# Designing a minibinder for a Trametes EthD domain-containing protein

How can a binder cover a patch that is both oily and charged? This mostly helical site on an EthD domain-containing protein from Trametes mixes leucine, isoleucine and proline with acidic and basic residues. Burying nonpolar surface pays, but burying an unpartnered charge costs. All structures and binding outcomes here are computed, and none are measured.

Target sequence: MTSTVSPTSVARYRVSLLVTPKPGLSLEEFHRYWAEHHVPLFRSLPIVKKNLLKYEQFHVDDAATQTTLAAFTGNAPMPYGGVAIFEAETLEKILEIFKDEDYLRIAVPDEEKFVDRSGFQLLAGHYSTTFNIE

Starting 91-residue binder: GLRMELIELKEKTFKLIFKLIDEQWDKFRKTDDEELEDKYESNVKPFLSLYAEASALDDEPDVSDEELKENIEKAKKVLEKVKKFAELIKN

Modelled complex:
């Protein structure tokens, strides 16, 4: 029995959405709502099932961020509570999600419960893994 | 209190909704058939609308007891609708 592993690396498009907690929420409340209430809603959307290859969340650990900055540069931390990471074959497939009727009608009002949407910042680009030790 | 009762009822409803949606995801995830993708969408959209209906019920600390009582009754109705739709899609 033989297994053929093709060295295929199709560049996937990636959008990293930097997420600011709603004023008045603790980071603990922000992380809990995002992970336990919003994620099940977002990942259930038909457009998300159709278009995304991967969806990941980076949850900022404020204490670890402060410790690392103190040991590294001493710079002030950014005001974000997390990063929503979208991967798809194309940028257009990611943009379709943000224009989708279900996203706008259902997910956006849910975001208003734990996110300051005026604080969104975004990076769009390509993802490249140079090595990976498993 | 009434506020905690509403919060717990909404959470029960949300957990049931997403459990049912996860079952639809599992049922259709092993297929490449576009028609079965459409079935996922048609079975899930009513649950998403019911989620939105329950999620809109105000449970903030400053909500009056009268409004909390009304919202508890509305949440119970959403939960019953979730159960009814779940039965309809079993067939």
């Amino acid at each position: 029995m033989t297994s053929t592993v093709s060295p295929t690396s199709v560049a996937r498009y990636r959008v990293s959405l930097l997420v600011t907690p709603k004023p008045g929420l603790s980071l603990e409340e922000f992380h809990r709502y995002w992970a336990e209430h919003h994620v099940p809603l977002f990942r259930s959307l038909p457009i998300v099932k159709k278009n995304l290859l991967k969806y990941e969340q980076f949850h900022v650990d404020d204490a670890a961020t402060q410790t690392t900055l103190a040991a590294f540069t001493g710079n002030a931390p950014m005001p974000y509570g997390g990063v929503a990471i979208f991967e798809a074959e194309t940028l257009e497939k990611i943009l379709e999600i943000f224009k989708d009727e279900d996203y706008l009608r259902i997910a956006v009002p849910d975001e208003e419960k734990f996110v300051d949407r005026s604080g969104f910042q975004l990076l769009a680009g390509h993802y490249s893994t140079t090595f990976n030790i498993e | 209190g009434l506020r905690m009762e509403l919060i717990e009822l909404k959470e029960k409803t949300f957990k049931l909704i997403f459990k049912l949606i996860d079952e639809q995801w599992d049922k259709f995830r092993k297929t490449d058939d576009e028609e079965l993708e459409d079935k996922y969408e048609s079975n899930v959209k009513p649950f998403l609308s019911l989620y939105a209906e329950a999620s809109a019920l105000d449970d903030e600390p400053d909500v009056s007891d009268e409004e909390l009582k009304e919202n508890i009754e509305k949440a119970k109705k959403v939960l019953e609708k979730v159960k009814k739709f779940a039965e309809l899609i079993k067939n």

Each design is compared with the parent sequence, the best one so far.

## Y40T

Does the Y40T version bind the target better than the parent sequence?

Prediction: No, binding is on a par. The binder's Tyr40, in helix 2, hydrogen-bonds to the target's Ser44 backbone and lies against its Lys49. Threonine does neither, but the binder's Trp25 takes up the backbone bond, perhaps compensating. Tyr40 stays.

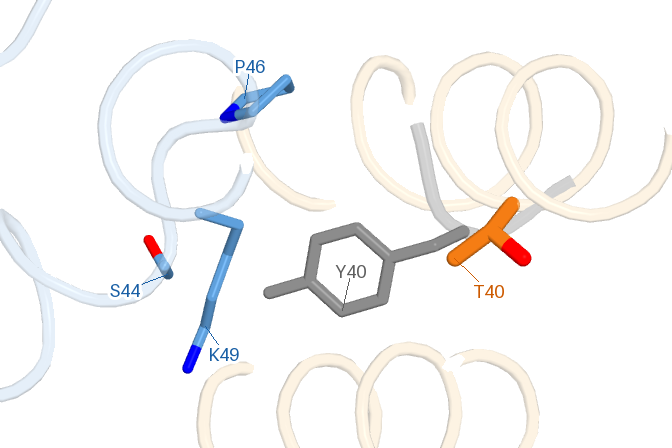
Y40T near the target's Ser44, Pro46 and Lys49, with the old side chain gray, the new one orange and target residues blue. In every panel, a dashed line is a polar contact in that particular model; the description keeps to bonds found in a majority of the models.

## K45R

What does K45R do to affinity?

Prediction: Raises it. Both side chains reach from helix 2 to form a salt bridge with the target's Asp102, and arginine's broad guanidinium group may pair better. The binder's Tyr51 also switches its hydrogen bond from the target's Asp110 to His37. K45R joins the parent sequence.

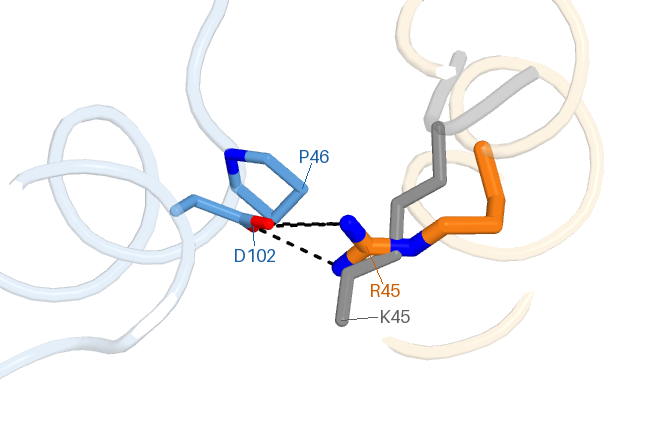
K45R beside the target's Pro46 and Asp102.

## E37Q

Suppose E37Q were present. Would the binder be poorer?

Prediction: No, about as good as before. The binder's Glu37, in helix 2, only grazes the target's Lys50, and glutamine makes no lasting contact. The pose shifts, trading Tyr40's contacts for new ones from the binder's Trp25. The substitution is not kept.

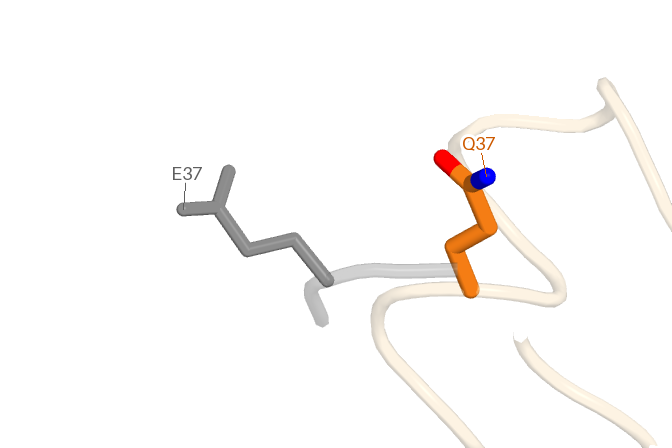
E37Q, with the old binder laid onto the new pose and no target residue close enough to draw.

## I21L and S42Q

Is binding preserved with I21L and S42Q?

Prediction: Preserved and improved. Leucine in helix 1 rests on the target's Ser44 as isoleucine does, while binder position 42 stays out of contact. The binder's Tyr51 regains its bond to the target's Asp110. Both new residues suit helices, which may help, but neither can be credited alone. Both are kept.

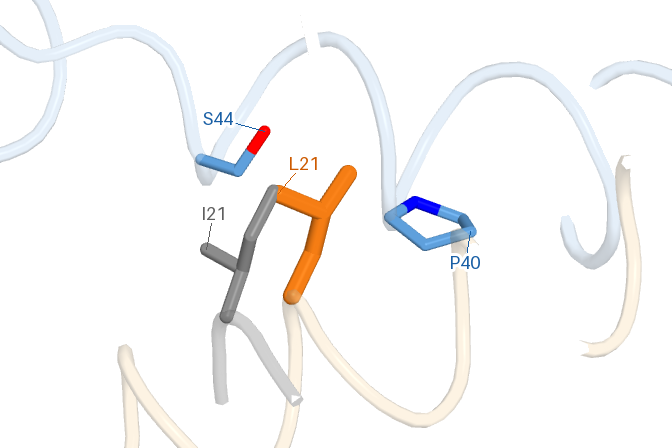
I21L near the target's Pro40 and Ser44.

## L21N and W25F

Do L21N and W25F improve binding?

Prediction: No, it declines sharply. In the parent sequence, the binder's Leu21 covers the target's Ser44, while Trp25 lies against its Arg43 and hydrogen-bonds to that residue's backbone. The variant cannot be placed reliably on the target. Lost nonpolar surface, the missing indole NH or both could be responsible.

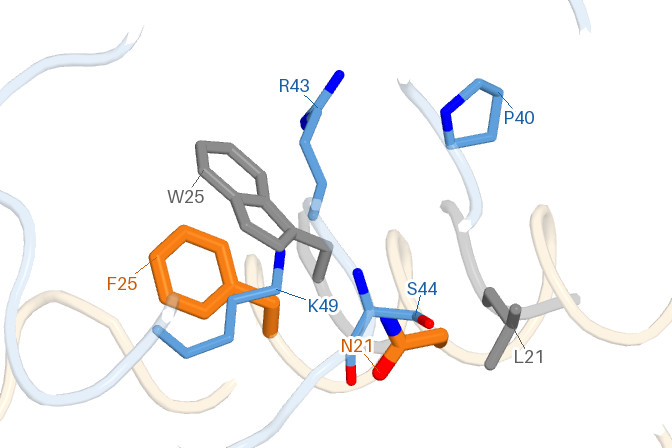
W25F and L21N near the target's Pro40, Arg43, Ser44 and Lys49.

## S55V

How does S55V affect affinity?

Prediction: It reduces it. The binder's Ser55, in helix 2, hydrogen-bonds to the target's Lys113. Valine has no hydroxyl and merely brushes the lysine, so the lost bond is the likely cause.

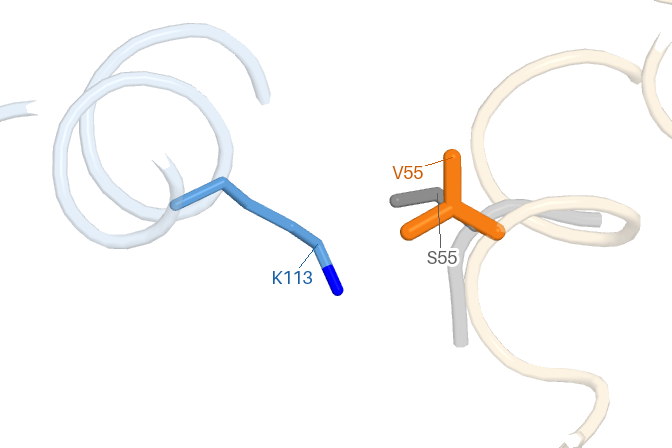
S55V beside the target's Lys113.

## F28D

Would F28D make this a poorer binder?

Prediction: Yes, a much poorer one. The backbone of the binder's Phe28, in helix 1, hydrogen-bonds to the target's Lys49. With aspartate, this bond disappears, as does the salt bridge that the parent's Glu37 now makes to that lysine. The added charge may unsettle this region, though the contacts alone do not explain so large a drop.

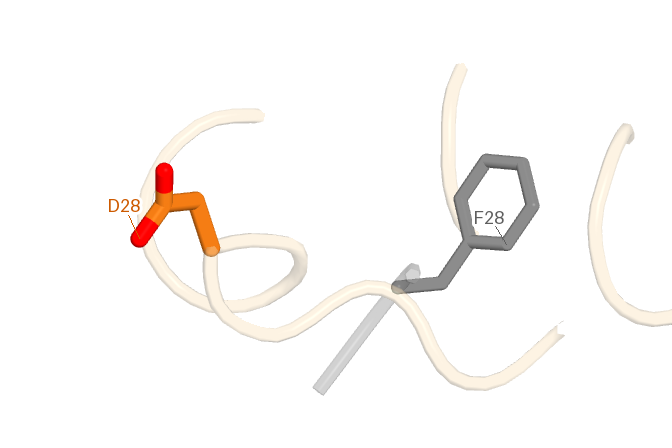
F28D, with the old binder laid onto the new pose and no target residue close enough to draw.

## F18W, L21V and R45D

Is binding preserved with F18W, L21V and R45D?

Prediction: No, it is greatly reduced. Tryptophan at binder position 18 leaves the target's His37 for Leu41 and Ser44, retaining Pro40, and valine still touches Ser44. Aspartate replaces the salt bridge to the target's Asp102 with a like-charge pairing. Repulsion is a plausible cause, but it is not tested alone.

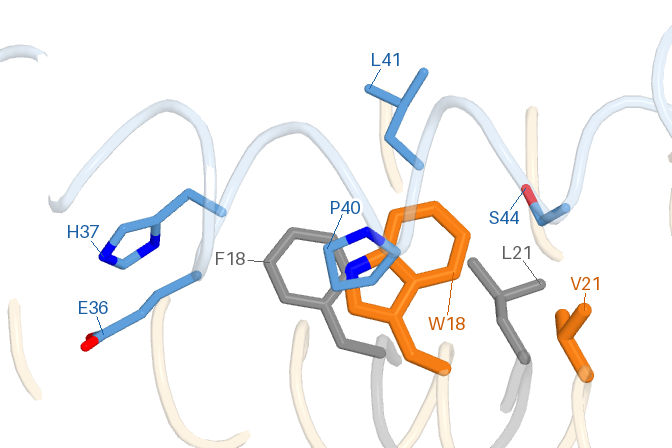
F18W and L21V near the target's His37, Pro40, Leu41 and Ser44.

## L48R

Does the L48R version bind better?

Prediction: No, far worse. The binder's Leu48, in helix 2, nestles against the target's Leu45 and Ile106. Arginine still touches both and adds a bond to the target's Ser44 backbone, while helix 1 contacts rearrange. That bond probably cannot repay the cost of placing a charge in an oily patch.

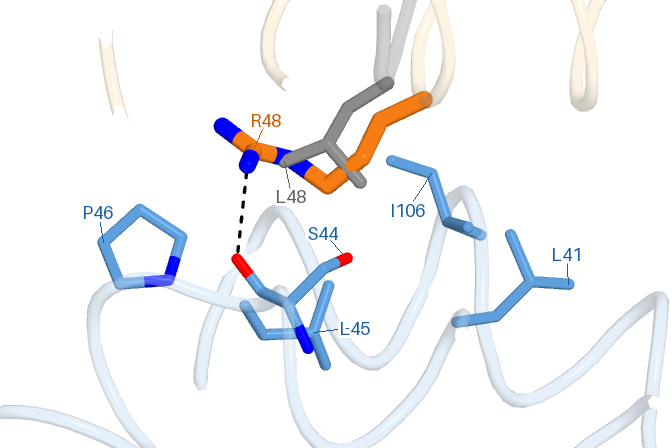
L48R among the target's Leu41, Ser44, Leu45, Pro46 and Ile106.

## F18Q

What happens to affinity with F18Q?

Prediction: It falls. The binder's Phe18, in helix 1, spans the target's His37 and Pro40, whereas glutamine retains only Pro40. The binder's Phe14 and Tyr51 also lose His37, suggesting that the phenyl ring supports a cluster of contacts there.

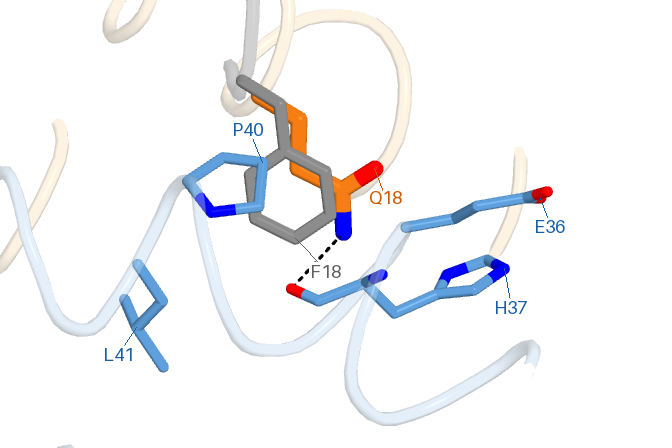
F18Q near the target's Glu36, His37, Pro40 and Leu41.

## F14Y, F28V and V44A

Suppose F14Y, F28V and V44A were present. Would binding suffer?

Prediction: Yes, it weakens. The binder's Tyr14 keeps phenylalanine's contact with the target's His37, and Ala44 settles against its Pro46. The binder's Val28 and Glu37 lose their links to the target's Lys49, and Leu21 leaves its Ser44. The cost cannot be assigned to one substitution.

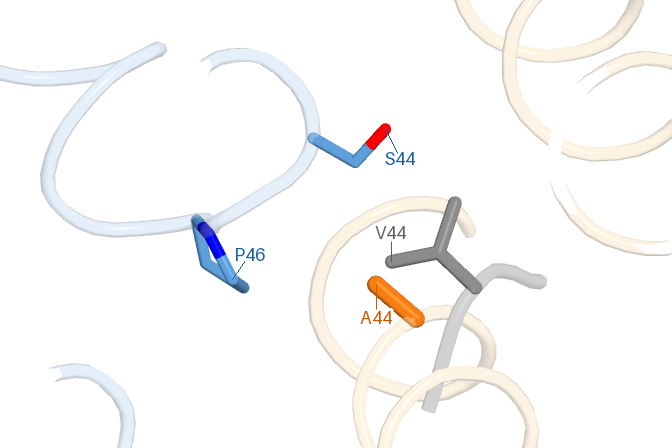
V44A beside the target's Ser44 and Pro46.

## K12E, E37Q and S64D

Does binding hold up with K12E, E37Q and S64D?

Prediction: Yes, it is essentially preserved. Binder positions 12 and 64 make no lasting target contact before or after. Gln37 gives up the salt bridge to the target's Lys49 but bonds to its Pro46 backbone and touches Lys50, apparently an even trade. The parent sequence stands.

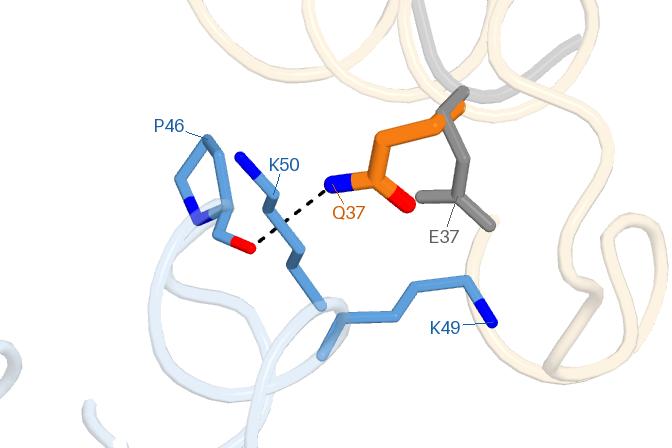
E37Q near the target's Pro46, Lys49 and Lys50.

## F28N, P46V and S49D

Do F28N, P46V and S49D improve binding?

Prediction: Yes, binding improves. The binder's Asp49 forms a salt bridge with the target's Arg105, where serine has no stable contact. Val46 stays off the target but removes a proline from helix 2, possibly steadying it. The binder's Asn28, Glu37 and Tyr40 lose the target's Lys49, so those links appear dispensable, while Trp25 gains a hold on its Ser44. No substitution is isolated, and all three are carried forward.

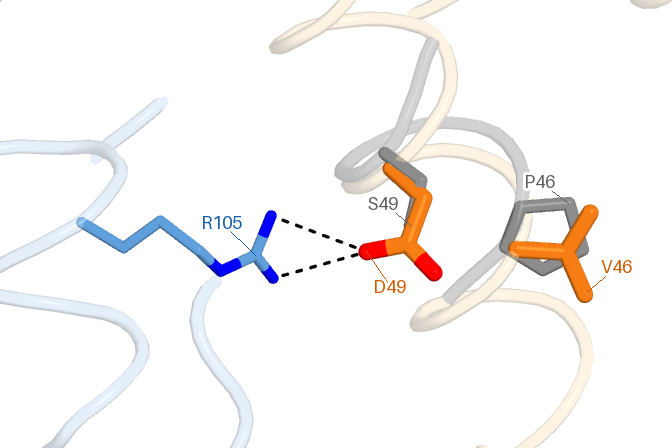
S49D and P46V, with the target's Arg105.

## F18Y, E41D and R45K

What do F18Y, E41D and R45K do to affinity?

Prediction: They reduce it greatly. The binder's Tyr18 keeps the target's His37 and Leu41 but loses Pro40. The binder's Asp41 leaves the target's Pro46 to pair with Lys49, and Lys45 no longer bridges to Asp102. The new ion pair seems not to offset these combined losses.

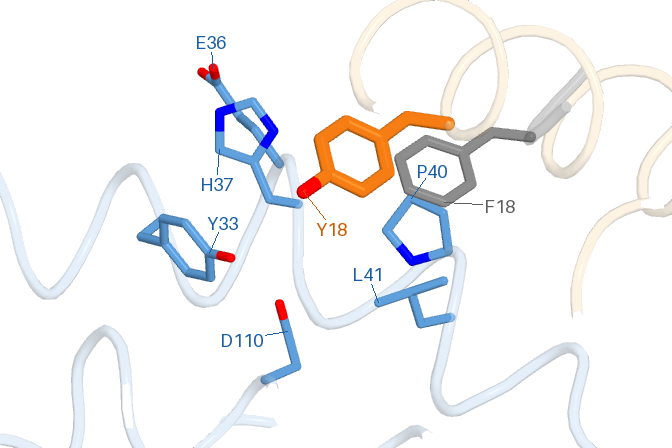
F18Y near the target's His37, Pro40, Leu41 and Asp110.

## E41R, R45K and Y51R

Would E41R, R45K and Y51R make a poorer binder?

Prediction: Yes, far poorer, and the pose shifts. The binder's Arg41 only skims the target's Pro46, and Lys45 loses Asp102 and sits near the like-charged Arg105. Replacing the binder's Tyr51 with arginine gains a salt bridge to the target's Asp110 but forfeits packing on Ile106. Crowded positive charge and lost ring packing may both contribute.

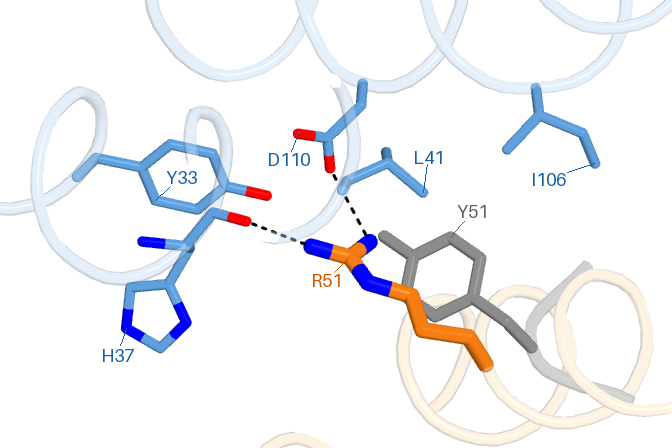
Y51R near the target's His37, Leu41, Ile106 and Asp110.

## N28Q, Q42S and V46T

Is binding preserved with N28Q, Q42S and V46T?

Prediction: Yes, essentially unchanged. None of these binder positions holds a target contact before or after, which probably explains the tolerance. The parent sequence is retained.

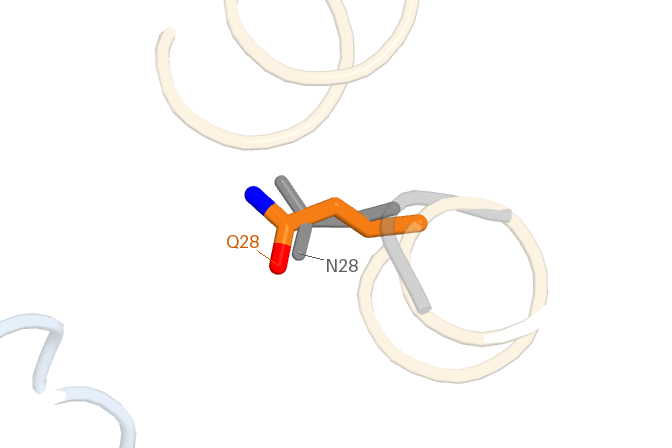
N28Q, with no target residue close enough to draw.

## W25N

Does W25N improve binding?

Prediction: No, it declines steeply. The binder's Trp25 covers the target's Ser44, Pro46 and Lys49 and bonds to the Ser44 backbone. Asparagine still hydrogen-bonds to Ser44 but loses the packing, and the binder's Tyr51 slips off the target's Ile106. The indole's broad surface appears to be what counts.

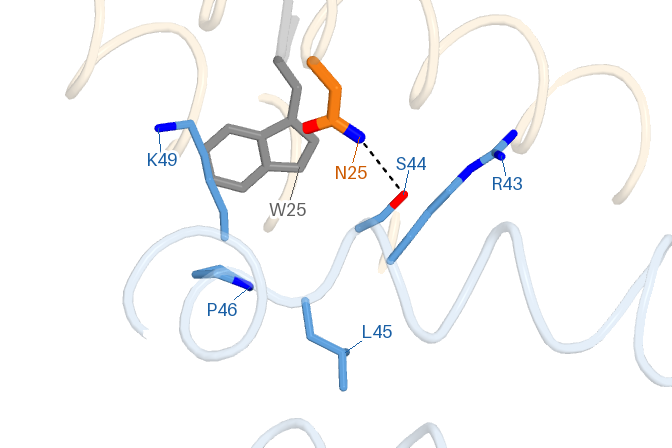
W25N near the target's Arg43, Ser44, Pro46 and Lys49.

## What does this target want?

The best design carries I21L, F28N, S42Q, K45R, P46V and S49D. It has a confidently modelled interface and is predicted to bind far better than the start.

Final sequence: GLRMELIELKEKTFKLIFKLLDEQWDKNRKTDDEELEDKYEQNVRVFLDLYAEASALDDEPDVSDEELKENIEKAKKVLEKVKKFAELIKN

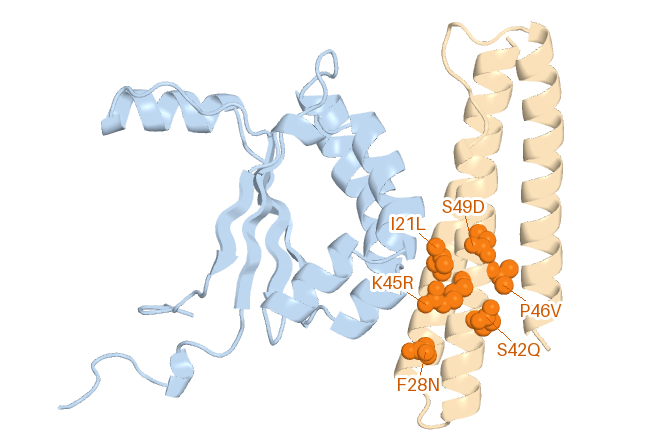
The whole final complex, with the target pale blue, the binder pale orange and side chains that differ from the start as orange spheres.

The predictions favor a nonpolar and aromatic center. The binder's Phe18 covers the target's His37, Pro40 and Leu41, Trp25 covers its Ser44, Pro46 and Lys49, and Leu48 meets its Leu45 and Ile106. Single substitutions support all three. The binder's Leu21 on the target's Ser44, and Tyr51, which packs on Leu41 and Ile106 while bonding to His37 and Asp110, also belong to this center, though neither is tested alone.

Around it, the predictions favor matched polar partners: binder Arg45 for target Asp102, binder Ser55 for target Lys113 and, less certainly, binder Asp49 for target Arg105. They disfavor small polar replacements for the rings at binder positions 18 and 25, a positive charge at 48, aspartate at 28 and probably like charges facing Asp102 or Arg105. An extra hydrogen bond or salt bridge is not expected to rescue a disrupted center.